# Tuning a minibinder against the ribosomal protein eL30

The starting design was an 83-residue minibinder aimed at eL30, a protein of the archaeal large ribosomal subunit.

Target sequence: MVKTRSRKKGKRGGPEKSTLSTIPREIRRAVDTGKVVFGSRQGIDFAEKEGKAKLLVVSSNCPKDLKETVENNCKKSQTAFFEFTGTSVELGSLCGKPFLVAVLSVLDEGNSDILKVIGKK

Starting binder sequence: SMKEILKRIRKEFGKNAIYQFKEMSELNIKYMSKLPGAKVIERDGVLAVIWKDVVLIRDKDKDEPGMIFEDPEDVKEIKKLLQ

Here is the predicted structure of the unmutated complex.
């Protein structure tokens, strides 16, 4: 078993797992170990209420009006908001779903570090 | 009667449904209907797509969100209602 969080310094080559996909990995981990709710209506509602969701994620091709509504609700409720770089197909596939996902709400991050890797909001 | 079946599904299982507004629901119908083994039912203005233990249902005549069901117990009952 390889150490996961290697702190390195002066090591050549090493296990450089530089992936800008850290966020995708943590989203999937939140889905697998936490509580994530899918849905556009649910996303608007969770984004509106302070303290309900910890993070709202939208796909890169989330319909503009929907994305803006979720983002604005998050600003008012001081909920973290993140736009995933992949499409709704990619976000759905990342979450292990056979359907497109434009909006998901993280209620409990479980064992994921998703809230840490996207920053504090 | 299909509208009546939809009403029953919404009443009994809608609390557990994933809701998608019209634009995403329409895209999802096209996406899911192309999955291998997907079954499509269209009757009386109601469209349902069934793939394994996932069911998407939308009333094309109303401006309502589409519903997606993925709870295995719910889907089992929903499939019976859809025949």

The binder's first strand lay along a target loop, with binder A17 and Y19 making backbone hydrogen bonds to target Q42 and S40. Its second helix, carrying M24, N28, Y31 and M32, covered a largely nonpolar patch around target P98, F99 and L100. Binder I18, V54 and I68 also gathered around F99, while binder E70 formed a salt bridge with target K97.

Every structure and every verdict on binding here was computed, and none was measured. Each mutant was built from the running best and compared with it.

## 1. R58->A

Binder R58, on the fourth strand, had no lasting contact with the target. The mutant ranked about level with the starting design, which remained the running best. Alanine made no contact either, so this long, charged side chain seemed to matter little to the interface.

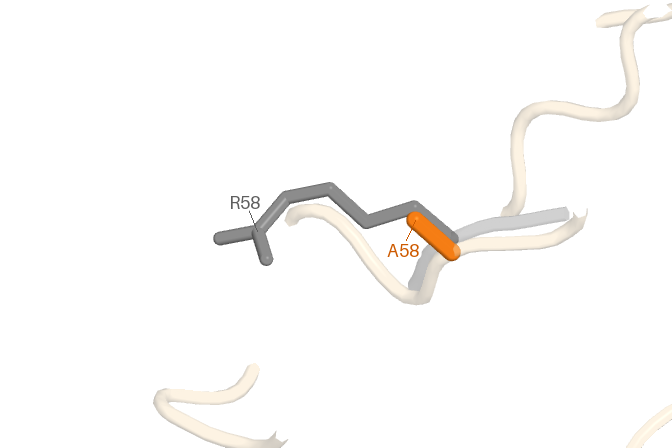
R58->A, with no target residue near enough to draw; in the close-ups the old side chain is gray, the new one orange and target residues blue. The close-ups each come from a single predicted structure, whose polar contacts are dashed; the text follows the consensus of the predictions, so the two can differ.

## 2. Y19->F

On the binder's first strand, Y19 rested against target Q42 and hydrogen-bonded through its backbone to S40 and Q42. Removing its hydroxyl was computed to be neutral, and the mutation was not kept. Phenylalanine preserved all of these contacts, suggesting that the hydroxyl was dispensable.

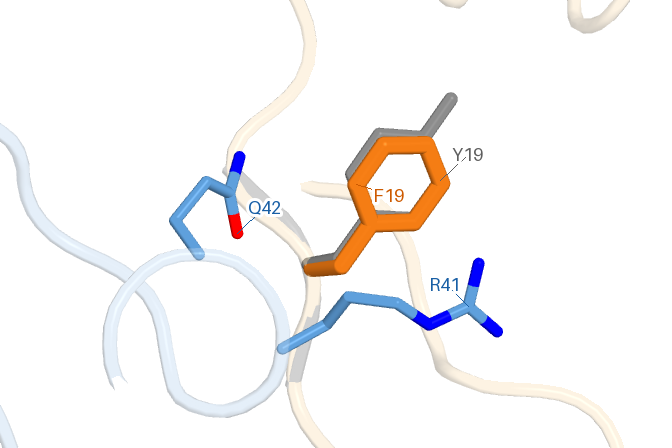
Y19->F beside target R41 and Q42.

## 3. V54->G

Binder V54 reached from the fourth strand to target P98 and F99. The glycine mutant ranked worse and was set aside. Position 54 lost touch with the target, and binder Y31 also came off P98 and F99, although M32 picked up P98. Valine probably helped fill the space around these rings, and glycine may also have loosened the strand.

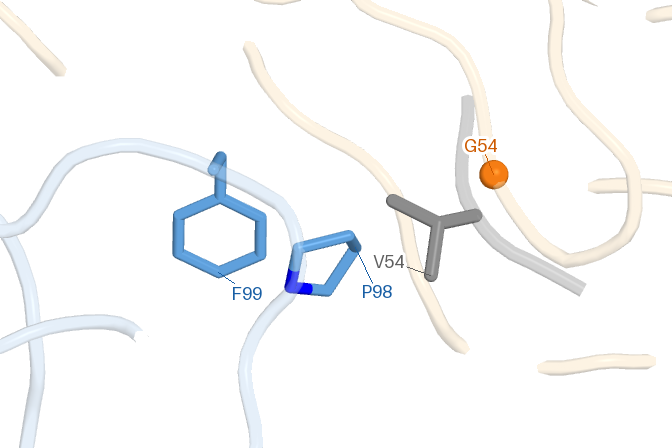
V54->G with target P98 and F99.

## 4. Y19->D

This mutant put a small acid in place of the binder ring that lay on target Q42. The result was a predicted loss, so tyrosine stayed. Aspartate touched target R41 without forming a salt bridge, and the backbone bonds to S40 and Q42 disappeared. Binder F21 also lost target R41 and I44, and Y31 lost F99. Aspartate is a poor strand former and may have unsettled the backbone pairing.

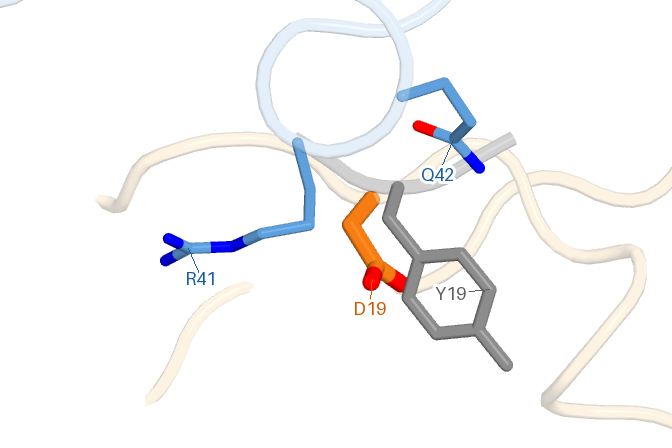
Y19->D near target R41 and Q42.

## 5. M24->L + L35->K + P65->A

Binder M24, in the second helix, touched target P63, L100 and A102. In the binder's loops, L35 leaned on target P98 and P65 only grazed R41. Together the mutations left the ranking essentially unchanged, and none was carried forward.

Leucine at 24 kept L100 and A102 but lost P63. Lysine at 35 stayed on P98 and added a hydrogen bond to its backbone, while alanine at 65 made no stable contact. Each may have been harmless, or gains and losses may have cancelled.

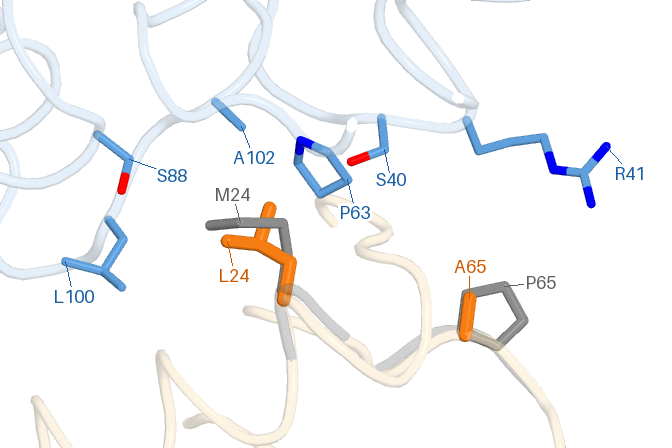
M24->L + P65->A, with target residues including R41, P63, L100 and A102.

## 6. Y31->K + I68->L + E70->K

Binder Y31 spanned target V89, P98, F99 and L100. Binder I68 and E70 both touched F99, and E70 also paired with K97. This mutant ranked far worse and was discarded.

The model could not place it on the target with confidence, so no new contacts could be read. A charge in a nonpolar patch and a lysine facing target K97 were both plausible problems, but the blame could not be divided among the three mutations.

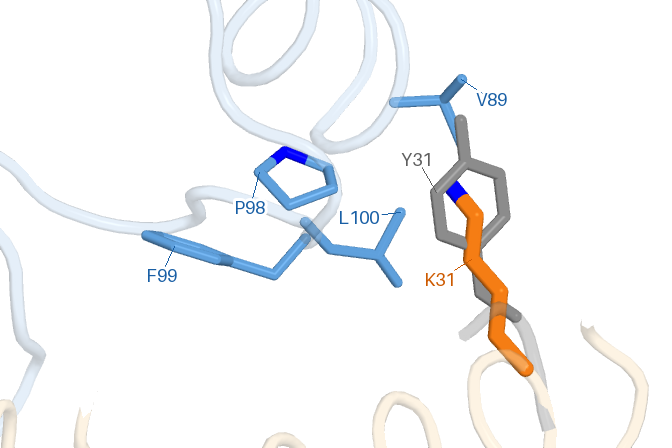
Y31->K with target V89, P98, F99 and L100.

## 7. Y31->E

Here binder Y31 alone was changed, exchanging the ring that covered target V89, P98, F99 and L100 for an acid. The predicted loss was large, and the running best stood. Glutamate reached only L100, which binder L27 now touched as well. A carboxylate was likely a poor substitute for a broad ring on this greasy surface.

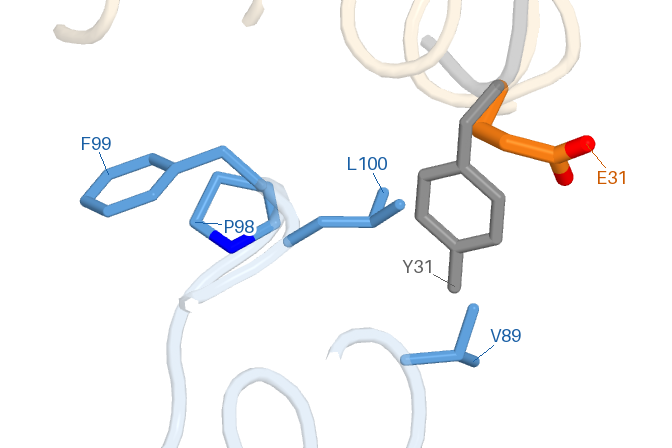
Y31->E facing target V89, P98, F99 and L100.

## 8. Y31->L

Leucine offered a nonpolar replacement for the same binder tyrosine on the target's V89 and P98–L100 patch. It was computed to be strongly unfavorable and was not kept.

Like glutamate, it touched only L100. Binder M24 gained target S88 and L27 gained L100, but Y19 lost its backbone bond to Q42 and F21 came off R41. Since both replacements fell short, the position apparently needed tyrosine's reach and shape, and hydrophobicity alone was not enough.

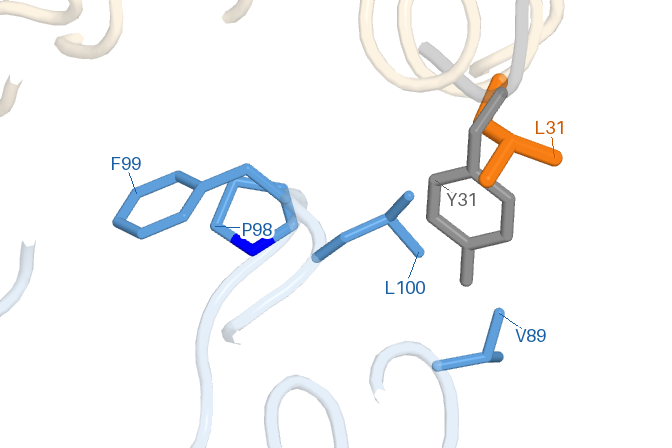
Y31->L against target V89, P98, F99 and L100.

## 9. F21->Y

Just past the first strand, binder F21 nestled against target S40, R41, I44 and L66. Adding a hydroxyl made the design rank worse, leaving the running best unchanged. Tyrosine held on to R41 and I44 but lost S40 and L66. The site may have had too little room for a larger, more polar ring.

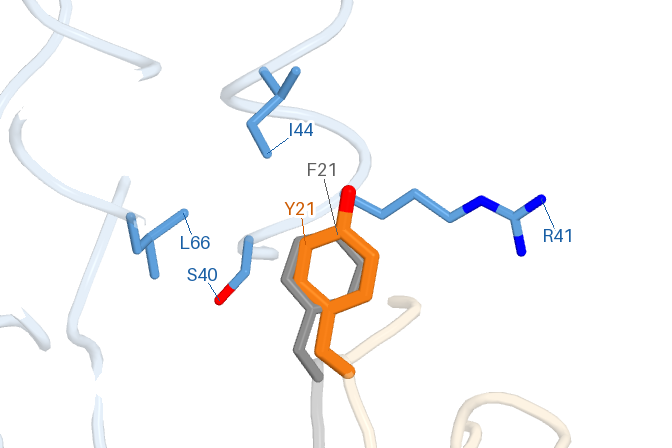
F21->Y among target S40, R41, I44 and L66.

## 10. Y19->G

This mutation removed the whole side chain of binder Y19, which lay on target Q42 beside the backbone bonds to S40 and Q42. The mutant ranked far worse and was dropped.

The backbone bonds survived, but the packing on Q42 did not. Binder Q20 lost its bond to target L100, F21 lost R41 and Y31 lost F99, while L27 gained L100. With phenylalanine tolerated and aspartate not, the likely lesson was that an aromatic residue here both covered Q42 and steadied the strand.

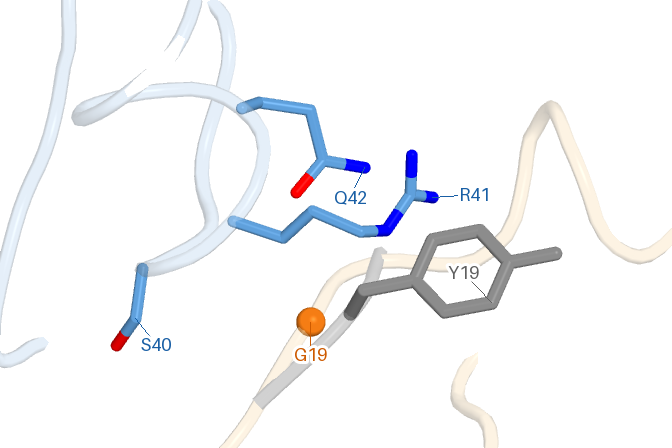
Y19->G alongside target S40, R41 and Q42.

## 11. N28->L

From the second helix, binder N28 touched target F99 and L100 and hydrogen-bonded to the L100 backbone. Leucine brought a large predicted loss, so asparagine was retained. The new side chain still touched both residues but could not make the hydrogen bond, and binder M32 slipped off F99. Even a nonpolar patch exposes polar backbone groups, and leucine probably covered one without satisfying it.

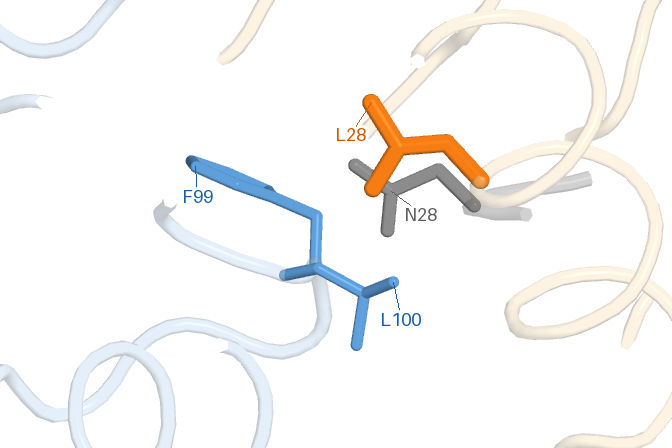
N28->L with target F99 and L100.

## 12. E70->L

Binder E70, in a loop, paired with target K97 and lay against F99. This mutation was computed to be highly unfavorable and went no further. Leucine kept F99 but gave up the salt bridge, and binder V54 lost its own contact with F99. The missing charge was the likeliest cause.

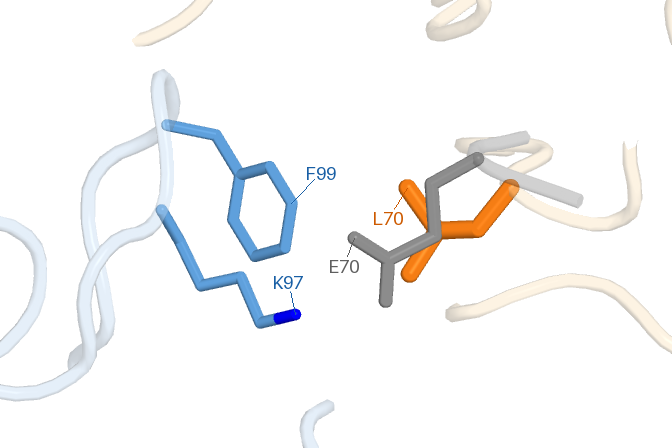
E70->L next to target K97 and F99.

## 13. E70->M

Methionine, longer and more flexible than leucine, was next to replace the binder glutamate that met target K97 and F99. It ranked worse than the running best and was not adopted. Again the F99 contact remained and the salt bridge vanished, and this time binder Y31 lost F99. Both neutral replacements thus pointed to the value of an acid opposite K97.

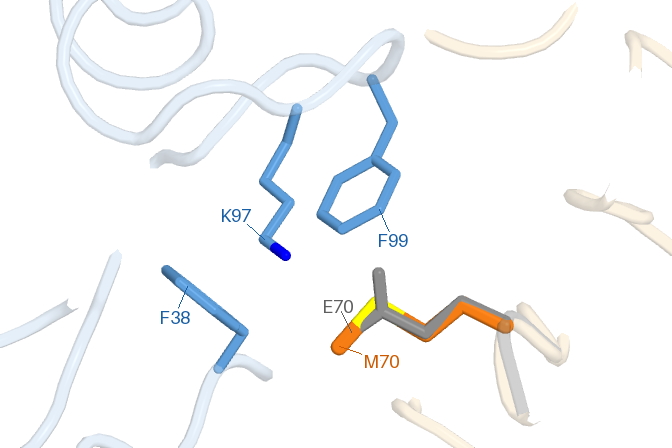
E70->M with target F38, K97 and F99.

## 14. M32->I

Binder M32, on the second helix, touched only target F99. Isoleucine gave a predicted gain, and this mutant became the running best.

The new side chain reached both P98 and F99. Meanwhile binder Y31 gave up those residues, keeping V89 and L100, and V54 lost P98. The stiffer, branched side chain may have fitted the rings more snugly, though this reshuffling of contacts did not clearly explain the gain.

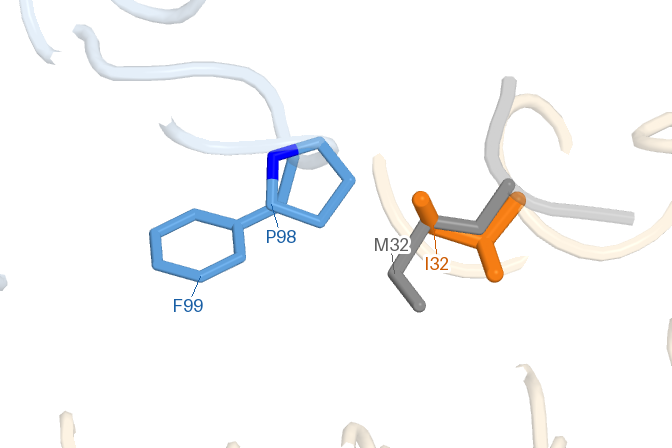
M32->I against target P98 and F99.

## 15. P65->Y

In the new running best, binder loop residue P65 rested on target R41. The tyrosine mutant was computed to be unfavorable, so proline stayed. Tyrosine also touched R41, but binder F21 lost both S40 and R41. The bulky ring may have disturbed its neighbor without offering enough in return.

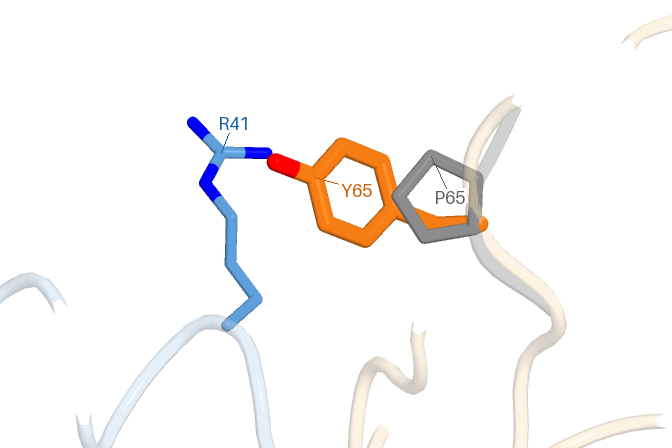
P65->Y beside target R41.

## 16. I18->F + L27->A + E70->D

Binder I18, on the first strand, contacted target F38 and F99. Binder L27, on the second helix, only brushed L100, and E70 met K97 and F99. The combination ranked better, and all three mutations entered the running best.

Phenylalanine kept F38 and F99 and extended to target V37. Alanine remained marginal to L100, and aspartate kept the K97 salt bridge while letting go of F99. Binder V54 regained P98, and M24 lost P63. Broader packing at 18 was an appealing explanation, but no mutant tested it alone.

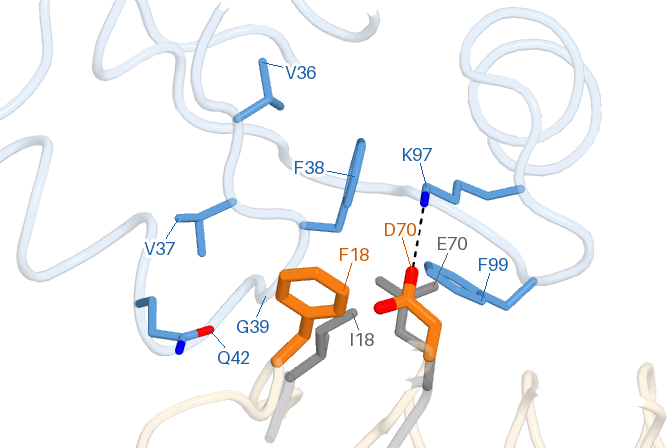
I18->F + E70->D, with target residues including V37, F38, K97 and F99.

## 17. F21->A

By now binder F21 made a backbone hydrogen bond to target S40, besides touching S40, R41, I44 and L66. Trimming it to alanine was computed to be favorable, and the mutation was carried forward.

Alanine kept only the backbone bond. However, binder Q20 gained a hydrogen bond to S40, and E23 and M24 settled onto target P63, while N28 lost F99 and I32 lost P98. Removing the ring may have let the neighboring residues seat better, which would fit the earlier loss with the larger tyrosine.

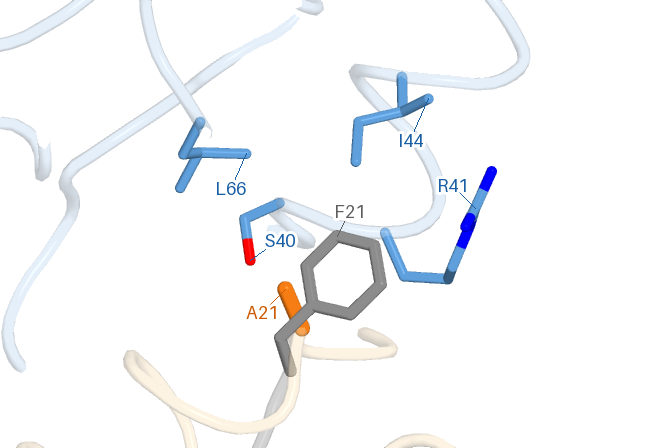
F21->A with target S40, R41, I44 and L66.

## 18. Q20->W + A21->M + Y31->L

Binder Q20 now touched target G39 and hydrogen-bonded to S40 and the F38 backbone. Binder A21 bonded to S40, and Y31 lay on V89 and L100. The mutant ranked far worse, and the running best was kept.

No reliable bound arrangement emerged. Y31->L had already been very costly alone in an earlier background. Added bulk at 20 and 21 may have compounded that, but its share was unknown.

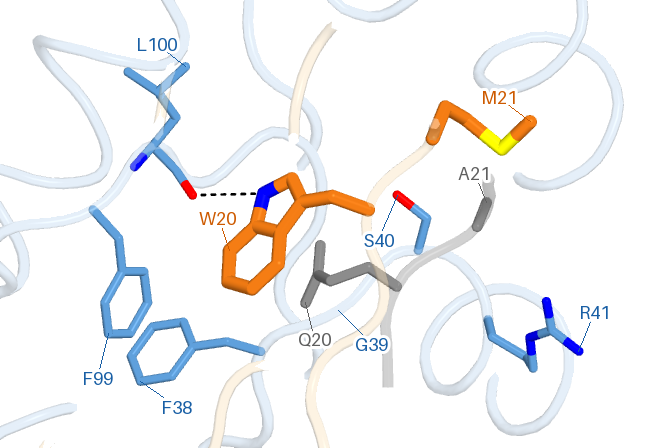
Q20->W + A21->M, with target residues including F38, G39, S40 and R41.

## What the predictions favor against eL30

The best design overall was mutant 17, carrying I18->F + F21->A + L27->A + M32->I + E70->D. It ranked far better than the start, and its interface was modelled with confidence.

Final binder sequence: SMKEILKRIRKEFGKNAFYQAKEMSEANIKYISKLPGAKVIERDGVLAVIWKDVVLIRDKDKDEPGMIFDDPEDVKEIKKLLQ

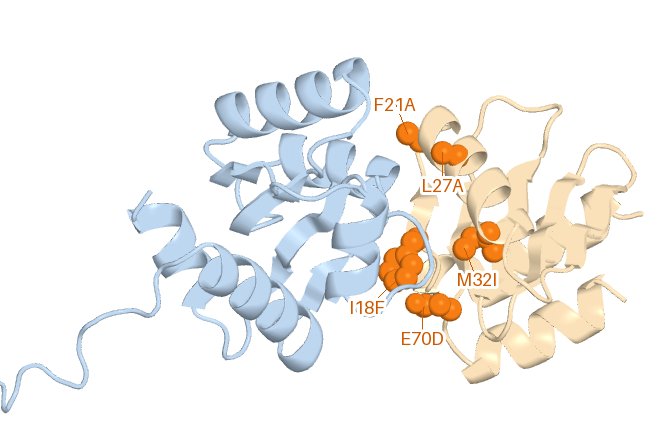
The final complex, with the target pale blue, the binder pale orange and the side chains that differ from the start as orange spheres.

Along the target's F38–Q42 stretch, the predictions favor backbone pairing supported by an aromatic residue at binder position 19, either tyrosine or phenylalanine. Glutamine at 20 supplied further hydrogen bonds, and a small residue was preferred at 21 even though a ring there touched more of the target.

Over the target's V89 and P98–L100 patch, they favor tyrosine at binder 31, isoleucine at 32, valine at 54 and a hydrogen-bonding asparagine at 28 for the L100 backbone. Opposite target K97, they favor an acid at binder 70. Phenylalanine at 18 suited target V37, F38 and F99 in the model, although it was only tested with other mutations.

The changes to avoid, by these predictions, are glycine or aspartate at 19, glycine at 54, tyrosine at 21 or 65, and leucine or a charged residue at 31. Nonpolar replacements at 28 and 70 are also disfavored, as they preserved local packing but gave up the polar pairing this target appears to want.